# Fitting a minibinder to a bacterial globin

The target is a globin from a Campylobacteraceae bacterium: MVNYDYTTAVMGERPEVTLPNKEFLEQLTPKGFMDMINDFYSIVLDSEISHFFPDDEEEIEMIKKRNGSYFMMMCGGDDTYLKKYSGVFDQVKTHEMFSIPDKARIEWLHCWEQALKNIEDKVDHEHIQSYWNWLEVFSKHIVNYENDKKSHEDHAKS

The starting design is a 64-residue minibinder: MRELFDEIISLFNELARKKRESGSGVVSYETLDAVAQAFSSYERGDDEELLKEIIEYLKEEIRK

Co-folded model of the target and the binder:
């Protein structure tokens, strides 16, 4: 049904991404989408990579709103949700929270697979497939790449 | 800052609509990175010049 494929991020590659089908958000609804976002963060904060995320609950809520807004926009969400996010955007100096190596990105995607499986009965599988295909490639472009590259000066060549 | 950010969001939504209407829905890494940078710059409350550059970039992408 949904094929949750994983590919390795390669430094220097700039893959194009296909945006998710709008029907993903339309069928899931904005409330359902944010419920999925909350579900994902519950999963990831209980995972092997939880230590890459802040332990402050207020900070986590801000991340949920930011990423929820960004991901909804990629699914064709309208300005109404960005207006709600605008209150959070008024907080100056909110920084990228994590430096995540590609191994952590893969675990992050495992957490997303679990969250997506929890909503497979709410959205036609072709639209979940389109969201996953976008998410998997998009995750390679997440802002965290910069810190991961610099944090990994460790000469991990073999 | 807010006005520039809102314009970026509106431009991205227009670009996304055009890309979906063409049947591909494909966007470049540069487009995704530009929007992510706009979120980051807006949250920090700095770099209005970057937001203006992103606006011009998105307008050009729409024209393609």
């Amino acid at each position: 049904m949904v094929n949750y494929d994983y590919t390795t991020a390669v430094m220097g590659e700039r893959p194009e991404v296909t945006l998710p089908n709008k029907e993903f958000l339309e069928q899931l609804t904005p409330k359902g989408f944010m419920d999925m976002i909350n579900d994902f963060y519950s999963i990831v904060l209980d995972s092997e990579i939880s230590h890459f995320f802040p332990d402050d609950e207020e900070e986590i809520e801000m991340i949920k709103k930011r990423n929820g807004s960004y991901f909804m926009m990629m699914c064709g969400g309208d300005d109404t949700y960005l207006k709600k996010y605008s209150g959070v955007f008024d907080q100056v100096k909110t920084h990228e929270m994590f430096s995540i190596p590609d191994k952590a990105r893969i675990e992050w995607l495992h957490c997303w697979e679990q969250a997506l499986k929890n909503i497979e009965d709410k959205v036609d599988h072709e639209h979940i497939q389109s969201y996953w295909n976008w998410l998997e490639v998009f995750s390679k472009h997440i802002v965290n790449y910069e810190n991961d590259k610099k944090s990994h000066e460790d000469h991990a060549k073999s | 800052m807010r006005e520039l950010f809102d314009e970026i969001i509106s431009l991205f939504n227009e670009l996304a609509r055009k890309k979906r209407e063409s049947g591909s829905g494909v966007v470049s890494y540069e487009t995704l990175d530009a929007v992510a940078q706009a979120f980051s710059s807006y949250e920090r409350g700095d770099d209005e010049e970057l937001l203006k550059e992103i606006i011009e970039y998105l307008k050009e992408e729409i024209r393609k």

The site spans a target loop from Arg14 to Asn21, a helical surface carrying Arg66, Tyr70, Met73 and Met74, and neighbours such as Phe89 and His141. The binder meets it with two helices and the loop between them. Every structure and binding outcome here is computed, and none is measured. Each mutant of the binder is compared with the working design, the best so far.

## Helix ends and the connecting loop

What is the impact of R20I + E43A on binding strength? It is predicted to decrease greatly. Before mutation, Arg20 in helix 1 packs against target Leu19 and Lys22 and hydrogen-bonds to the backbone at target Pro20 and Met74. Glu43 in helix 2 forms a salt bridge with target Arg66, hydrogen-bonds to Tyr85 and touches Phe89. Neither replacement can make those side-chain bonds, but the mutant cannot be placed reliably, and the two effects cannot be separated.

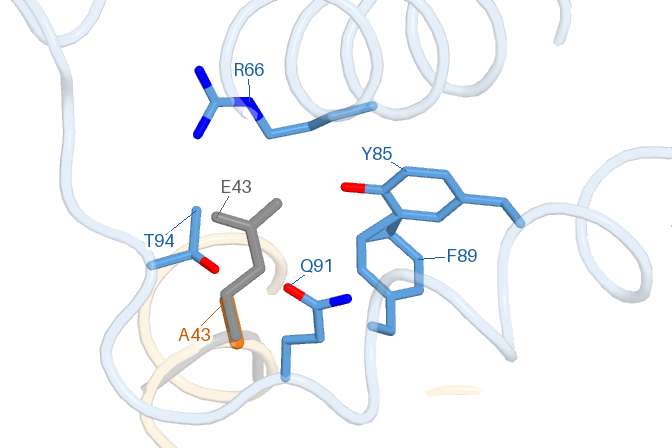
E43A overlaid on the earlier design's pose near Arg66, Tyr85 and Phe89, with the old side chain gray, the new one orange and target residues blue. These views use one predicted model apiece and draw its polar contacts as dashes; the discussion ignores those that don't recur across predictions.

Does V26K + E43L leave binding unchanged? No, predicted binding goes up sharply. In the binder's loop, Lys26 rests against target Glu16 as valine did. Opposite charges may help, though no salt bridge appears. Leu43 still packs on target Arg66 but gives up glutamate's other contacts, and binder Phe12 loses target Leu19. The contacts do not explain the gain or say which mutation supplies it. Both enter the working design.

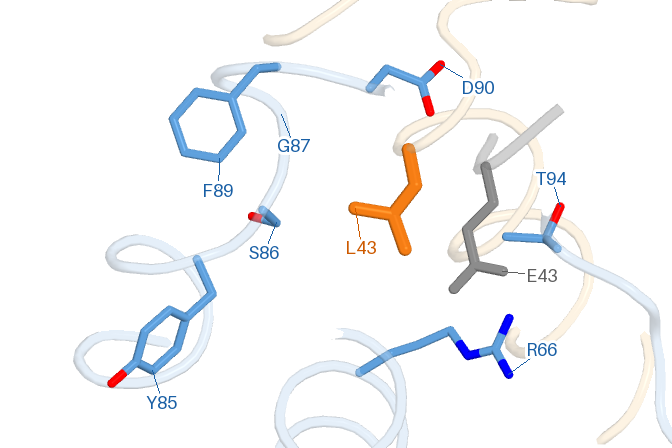
E43L beside target Arg66, Tyr85 and Phe89.

Does V27F + G45P help or hurt? It hurts predicted binding. Like valine, the loop's Phe27 makes a backbone hydrogen bond with target Val17 and touches Leu19. Position 45, in the loop after helix 2, has no lasting contact either way. Helix 1 gains contacts, but binder Leu32 loses target Val17 and binder Leu43 loses target Arg66. Either the bulky ring or the rigid proline could be disturbing the fit.

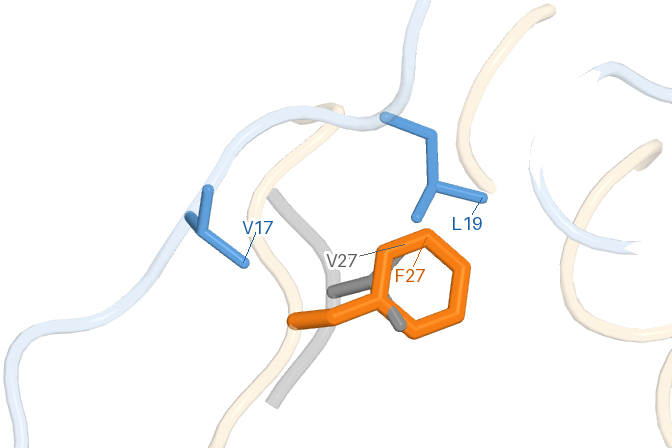
V27F beside target Val17 and Leu19.

## The helical face

How does F12L affect binding strength? The prediction is a large decrease. Leu12 in helix 1 still touches target Met73 and Met74, but binder Ile9 loses Met73, Leu32 loses its backbone hydrogen bond to target Tyr70, and Phe39 loses target Ser69. Aromatic rings pack well against methionine, and the larger side chain probably also keeps its neighbours in position.

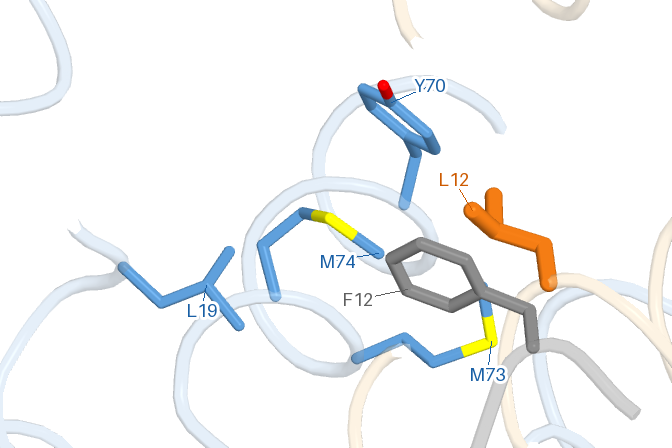
F12L beside target Met73 and Met74.

Is binding unchanged by S40L? Yes, predicted binding is about the same. Ser40 in helix 2 only grazes target Arg66, Thr94 and Glu96, and leucine merely brushes Arg66 and Met97. The added hydrophobic bulk seems to find little to bury against, so serine stays.

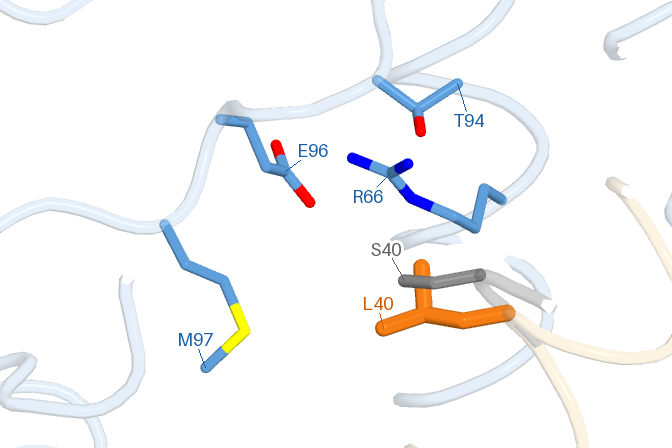
S40L near target Arg66, Thr94, Glu96 and Met97.

Does Y29Q help or hurt? It hurts badly in the prediction. Gln29 in helix 2 touches target Arg14 and His141, just as tyrosine did, while binder Phe39 loses target Ser69. A broad ring can lie against arginine and histidine, and a flexible amide is probably a poor substitute even with the same partners.

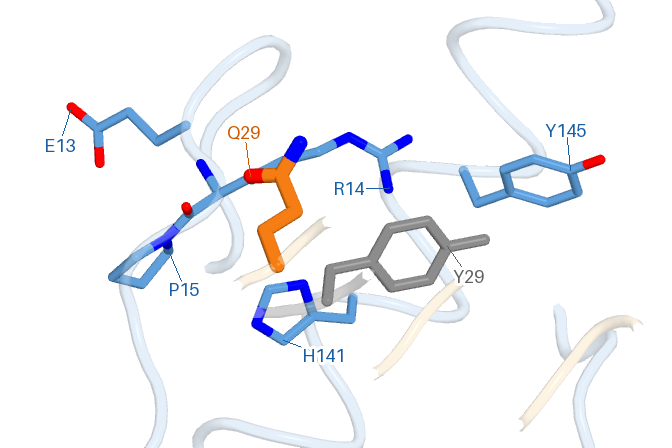
Y29Q beside target Arg14 and His141.

What does R44M do to binding strength? It is predicted to be essentially unaffected. This helix 2 position trades packing on target Asp90 for Thr94, and binder Leu43 picks up target Met62. Arginine had no salt bridge there, which may be why its charge is dispensable. The mutation is not kept.

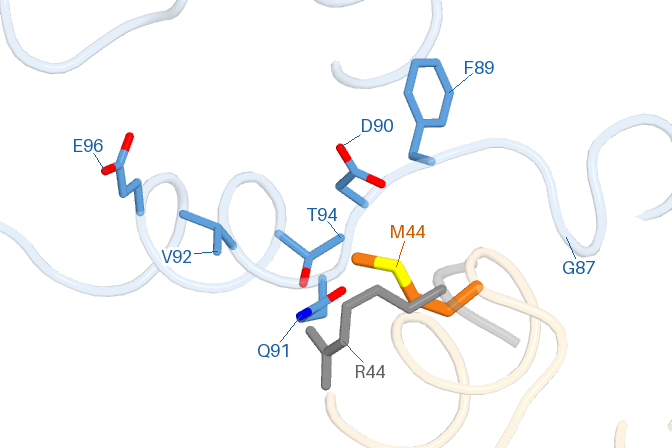
R44M near target Asp90 and Thr94.

Does F39Y leave binding unchanged? No, modelled binding goes down. Both rings pack from helix 2 against target Ser69, Tyr70, Met73 and Leu82. The new hydroxyl gains no hydrogen bond to the target, so it may pay a price for sitting in a largely nonpolar patch.

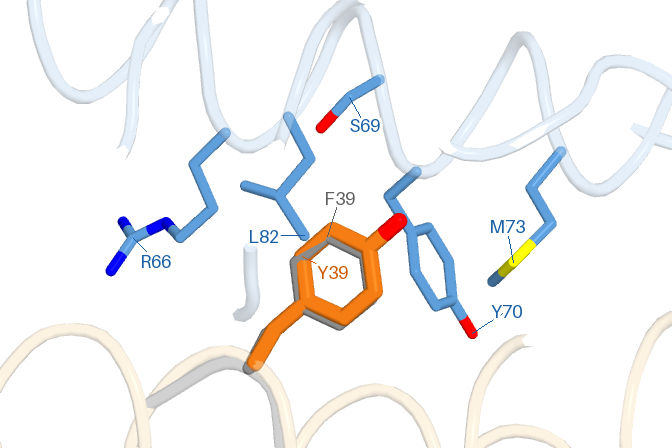
F39Y among target Ser69, Tyr70, Met73 and Leu82.

## The loop and its flank

Does G25K help or hurt? It helps predicted binding. In the working design, the loop's Gly25 makes only glancing contact with target Thr18. Lysine packs along Thr18 and Leu19, makes a backbone hydrogen bond with Leu19 and hydrogen-bonds to Asn21. A long chain with a polar tip appears to suit this target loop, and Lys25 joins the working design.

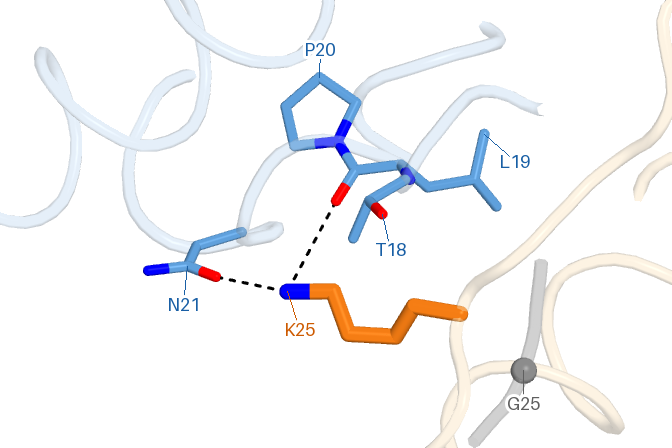
G25K beside target Thr18, Leu19 and Asn21.

What is the impact of V27I + Y29R on binding strength? A steep decrease is predicted. No dependable binding arrangement emerges. Isoleucine enlarges the loop residue beside target Val17 and Leu19, while arginine replaces a ring with a positive charge next to target Arg14. Repulsion is plausible, but neither mutation is isolated.

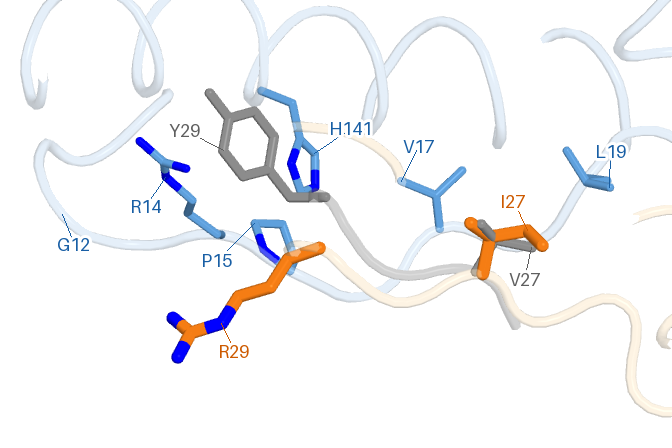
V27I + Y29R near target Arg14, Val17, Leu19 and His141.

## Along helix 2

Is binding unchanged by L32I + L43F? No, predicted binding goes down. Ile32 keeps leucine's contacts with target Val17, Met74 and Tyr70 and adds Phe138 and His141. Leu43 now touches target Arg66 and Phe89, whereas Phe43 touches Arg66 and Met62. Losing Phe89 or placing a beta-branched residue in a helix might outweigh the additions. More contacts need not mean a better fit.

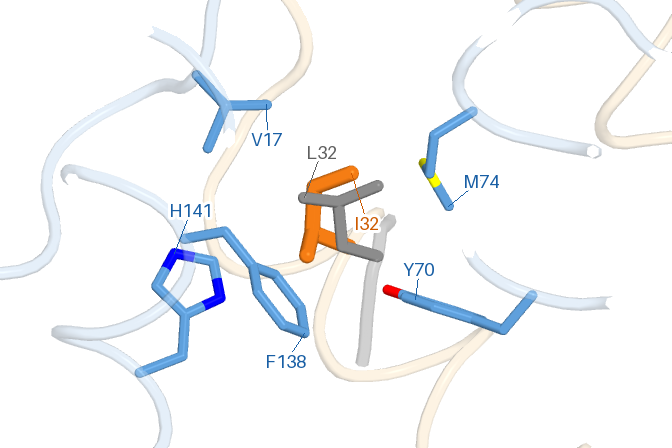
L32I among target Val17, Tyr70, Met74, Phe138 and His141.

Does V35W + L43Y help or hurt? It hurts predicted binding severely. Trp35 keeps valine's packing on target Tyr70, adds a hydrogen bond to it and reaches Leu82. Tyr43 retains target Arg66 and Phe89. However, the binder shifts: Ile9 leaves target Met73, and Leu32 loses target Met74 and its bond to Tyr70. The added bulk may push the binder out of place despite new helix 1 contacts.

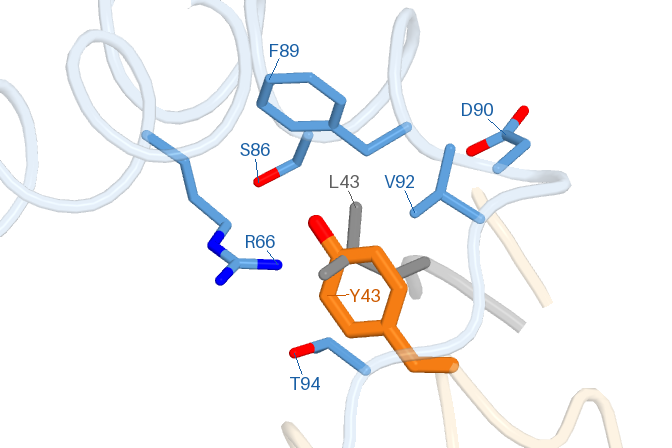
L43Y near target Arg66 and Phe89.

How does L43E affect binding strength? Predicted strength decreases. Restoring glutamate recovers the salt bridge with target Arg66 and swaps packing on Phe89 for Val92. This single mutation shows that leucine is favored here, perhaps because the ion pair does not repay the cost of stripping water from its charges.

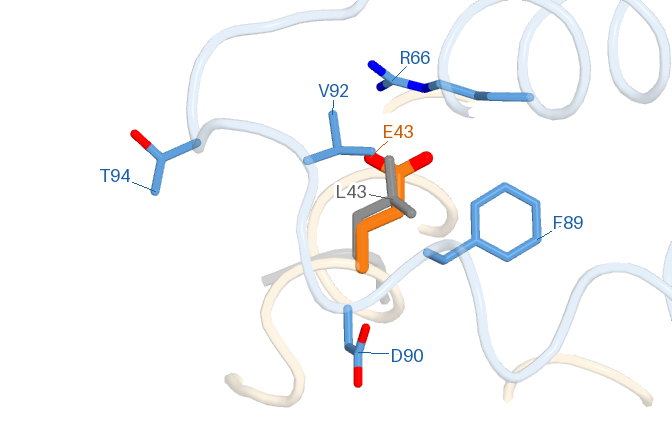
L43E beside target Arg66, Phe89 and Val92.

Does R20V + F39H leave binding unchanged? No, computed binding falls a long way. Val20 keeps none of arginine's contacts. His39 gains a hydrogen bond to target Ser69 and packs on Arg66, but loses Leu82 and Met97. The binder moves, bringing its Arg2 near target Lys83 and its Asp6 near target Asp79, both like-charge pairs. Either the shorter side chain or the more polar ring could be responsible.

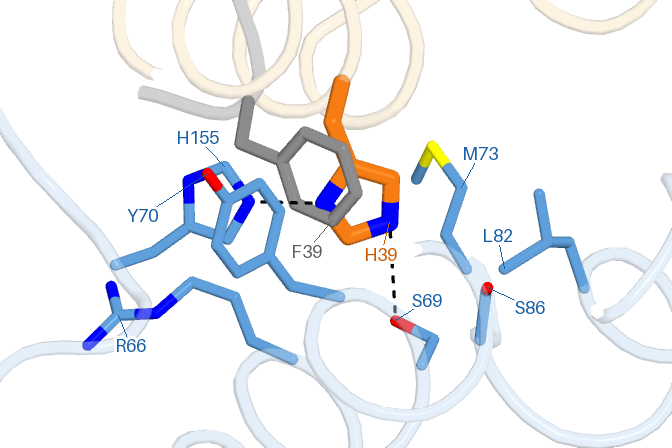
F39H among target Arg66, Ser69, Tyr70, Met73 and Leu82.

## In and around the loop

Does R20T + Y29R help or hurt? It hurts greatly in the prediction. The mutant's position on the target is uncertain. Threonine is probably too short for Arg20's bonds to the target backbone, and Arg29 again brings like charge toward target Arg14. Their separate costs are unknown.

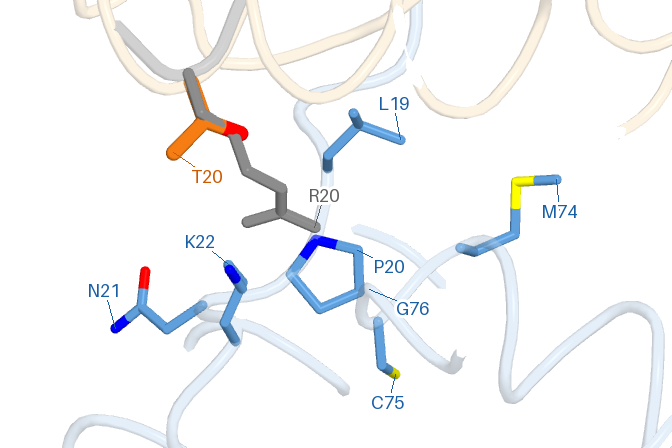
R20T overlaid on the earlier design's pose near target Leu19, Pro20, Lys22 and Met74.

What does V27I + L43N do to binding strength? It is predicted to drop sharply. Ile27 preserves valine's bond with target Val17 and its packing on Leu19. Asn43 loses leucine's packing on target Arg66 and Phe89, only skimming Arg66, Asp90 and Val92. That points toward the polar residue at 43, although Ile27 may contribute.

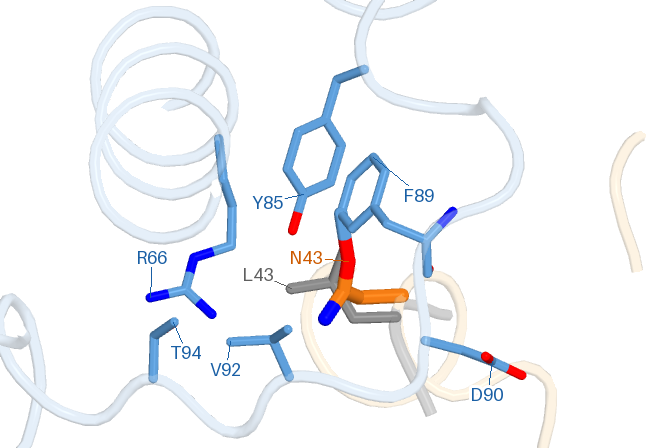
L43N near target Arg66, Phe89, Asp90 and Val92.

Is binding unchanged by K25A? No, predicted binding goes down steeply. Alanine keeps the backbone hydrogen bond with target Leu19 but loses the packing on Thr18 and Leu19 and the bond to Asn21. Lysine's advantage therefore seems to come from its side chain, beyond simply replacing a flexible glycine.

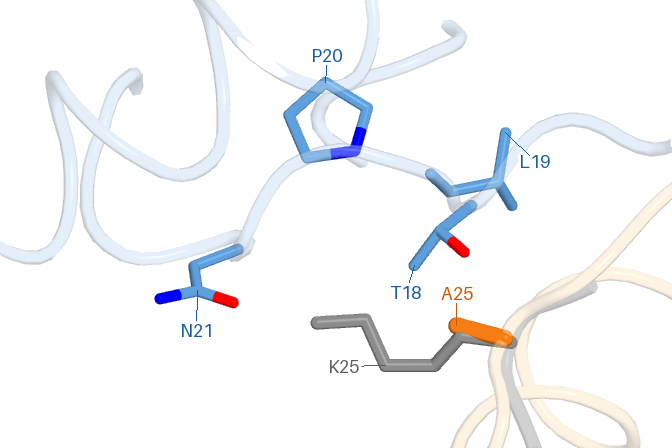
K25A beside target Thr18, Leu19 and Asn21.

## The resulting interface

The best design overall carries G25K + V26K + E43L: MRELFDEIISLFNELARKKRESGSKKVSYETLDAVAQAFSSYLRGDDEELLKEIIEYLKEEIRK

It is predicted to bind far better than the starting design, and its interface is modelled with confidence.

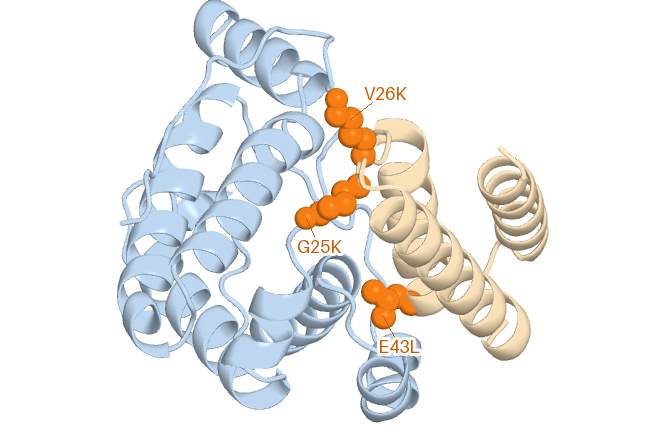
The whole final complex, with the target pale blue, the binder pale orange and side chains that differ from the start as orange spheres.

Against the target's helical surface, the predictions favor phenylalanine at binder position 12 for Met73 and Met74, phenylalanine at 39 for Tyr70, Met73 and Leu82, and leucine at 43 for Arg66 and Phe89. Binder Ile9, Leu32, Val35 and Ala36 complete this hydrophobic face, though none is tested alone.

Along the target's loop, they favor a long, polar-tipped lysine at 25 and a tyrosine ring at 29 against target Arg14 and His141. Binder Arg20, Lys26 and Val27 are worth keeping, with the caution that they are only ever changed alongside another residue.

The predictions argue against shrinking 12 or 25, removing the ring at 29, or adding polarity at 39 or 43. Paired mutants also warn against shortening 20 and crowding 27 or 35 with large rings. Hydrophobic replacements at 40 and 44 bring no predicted gain.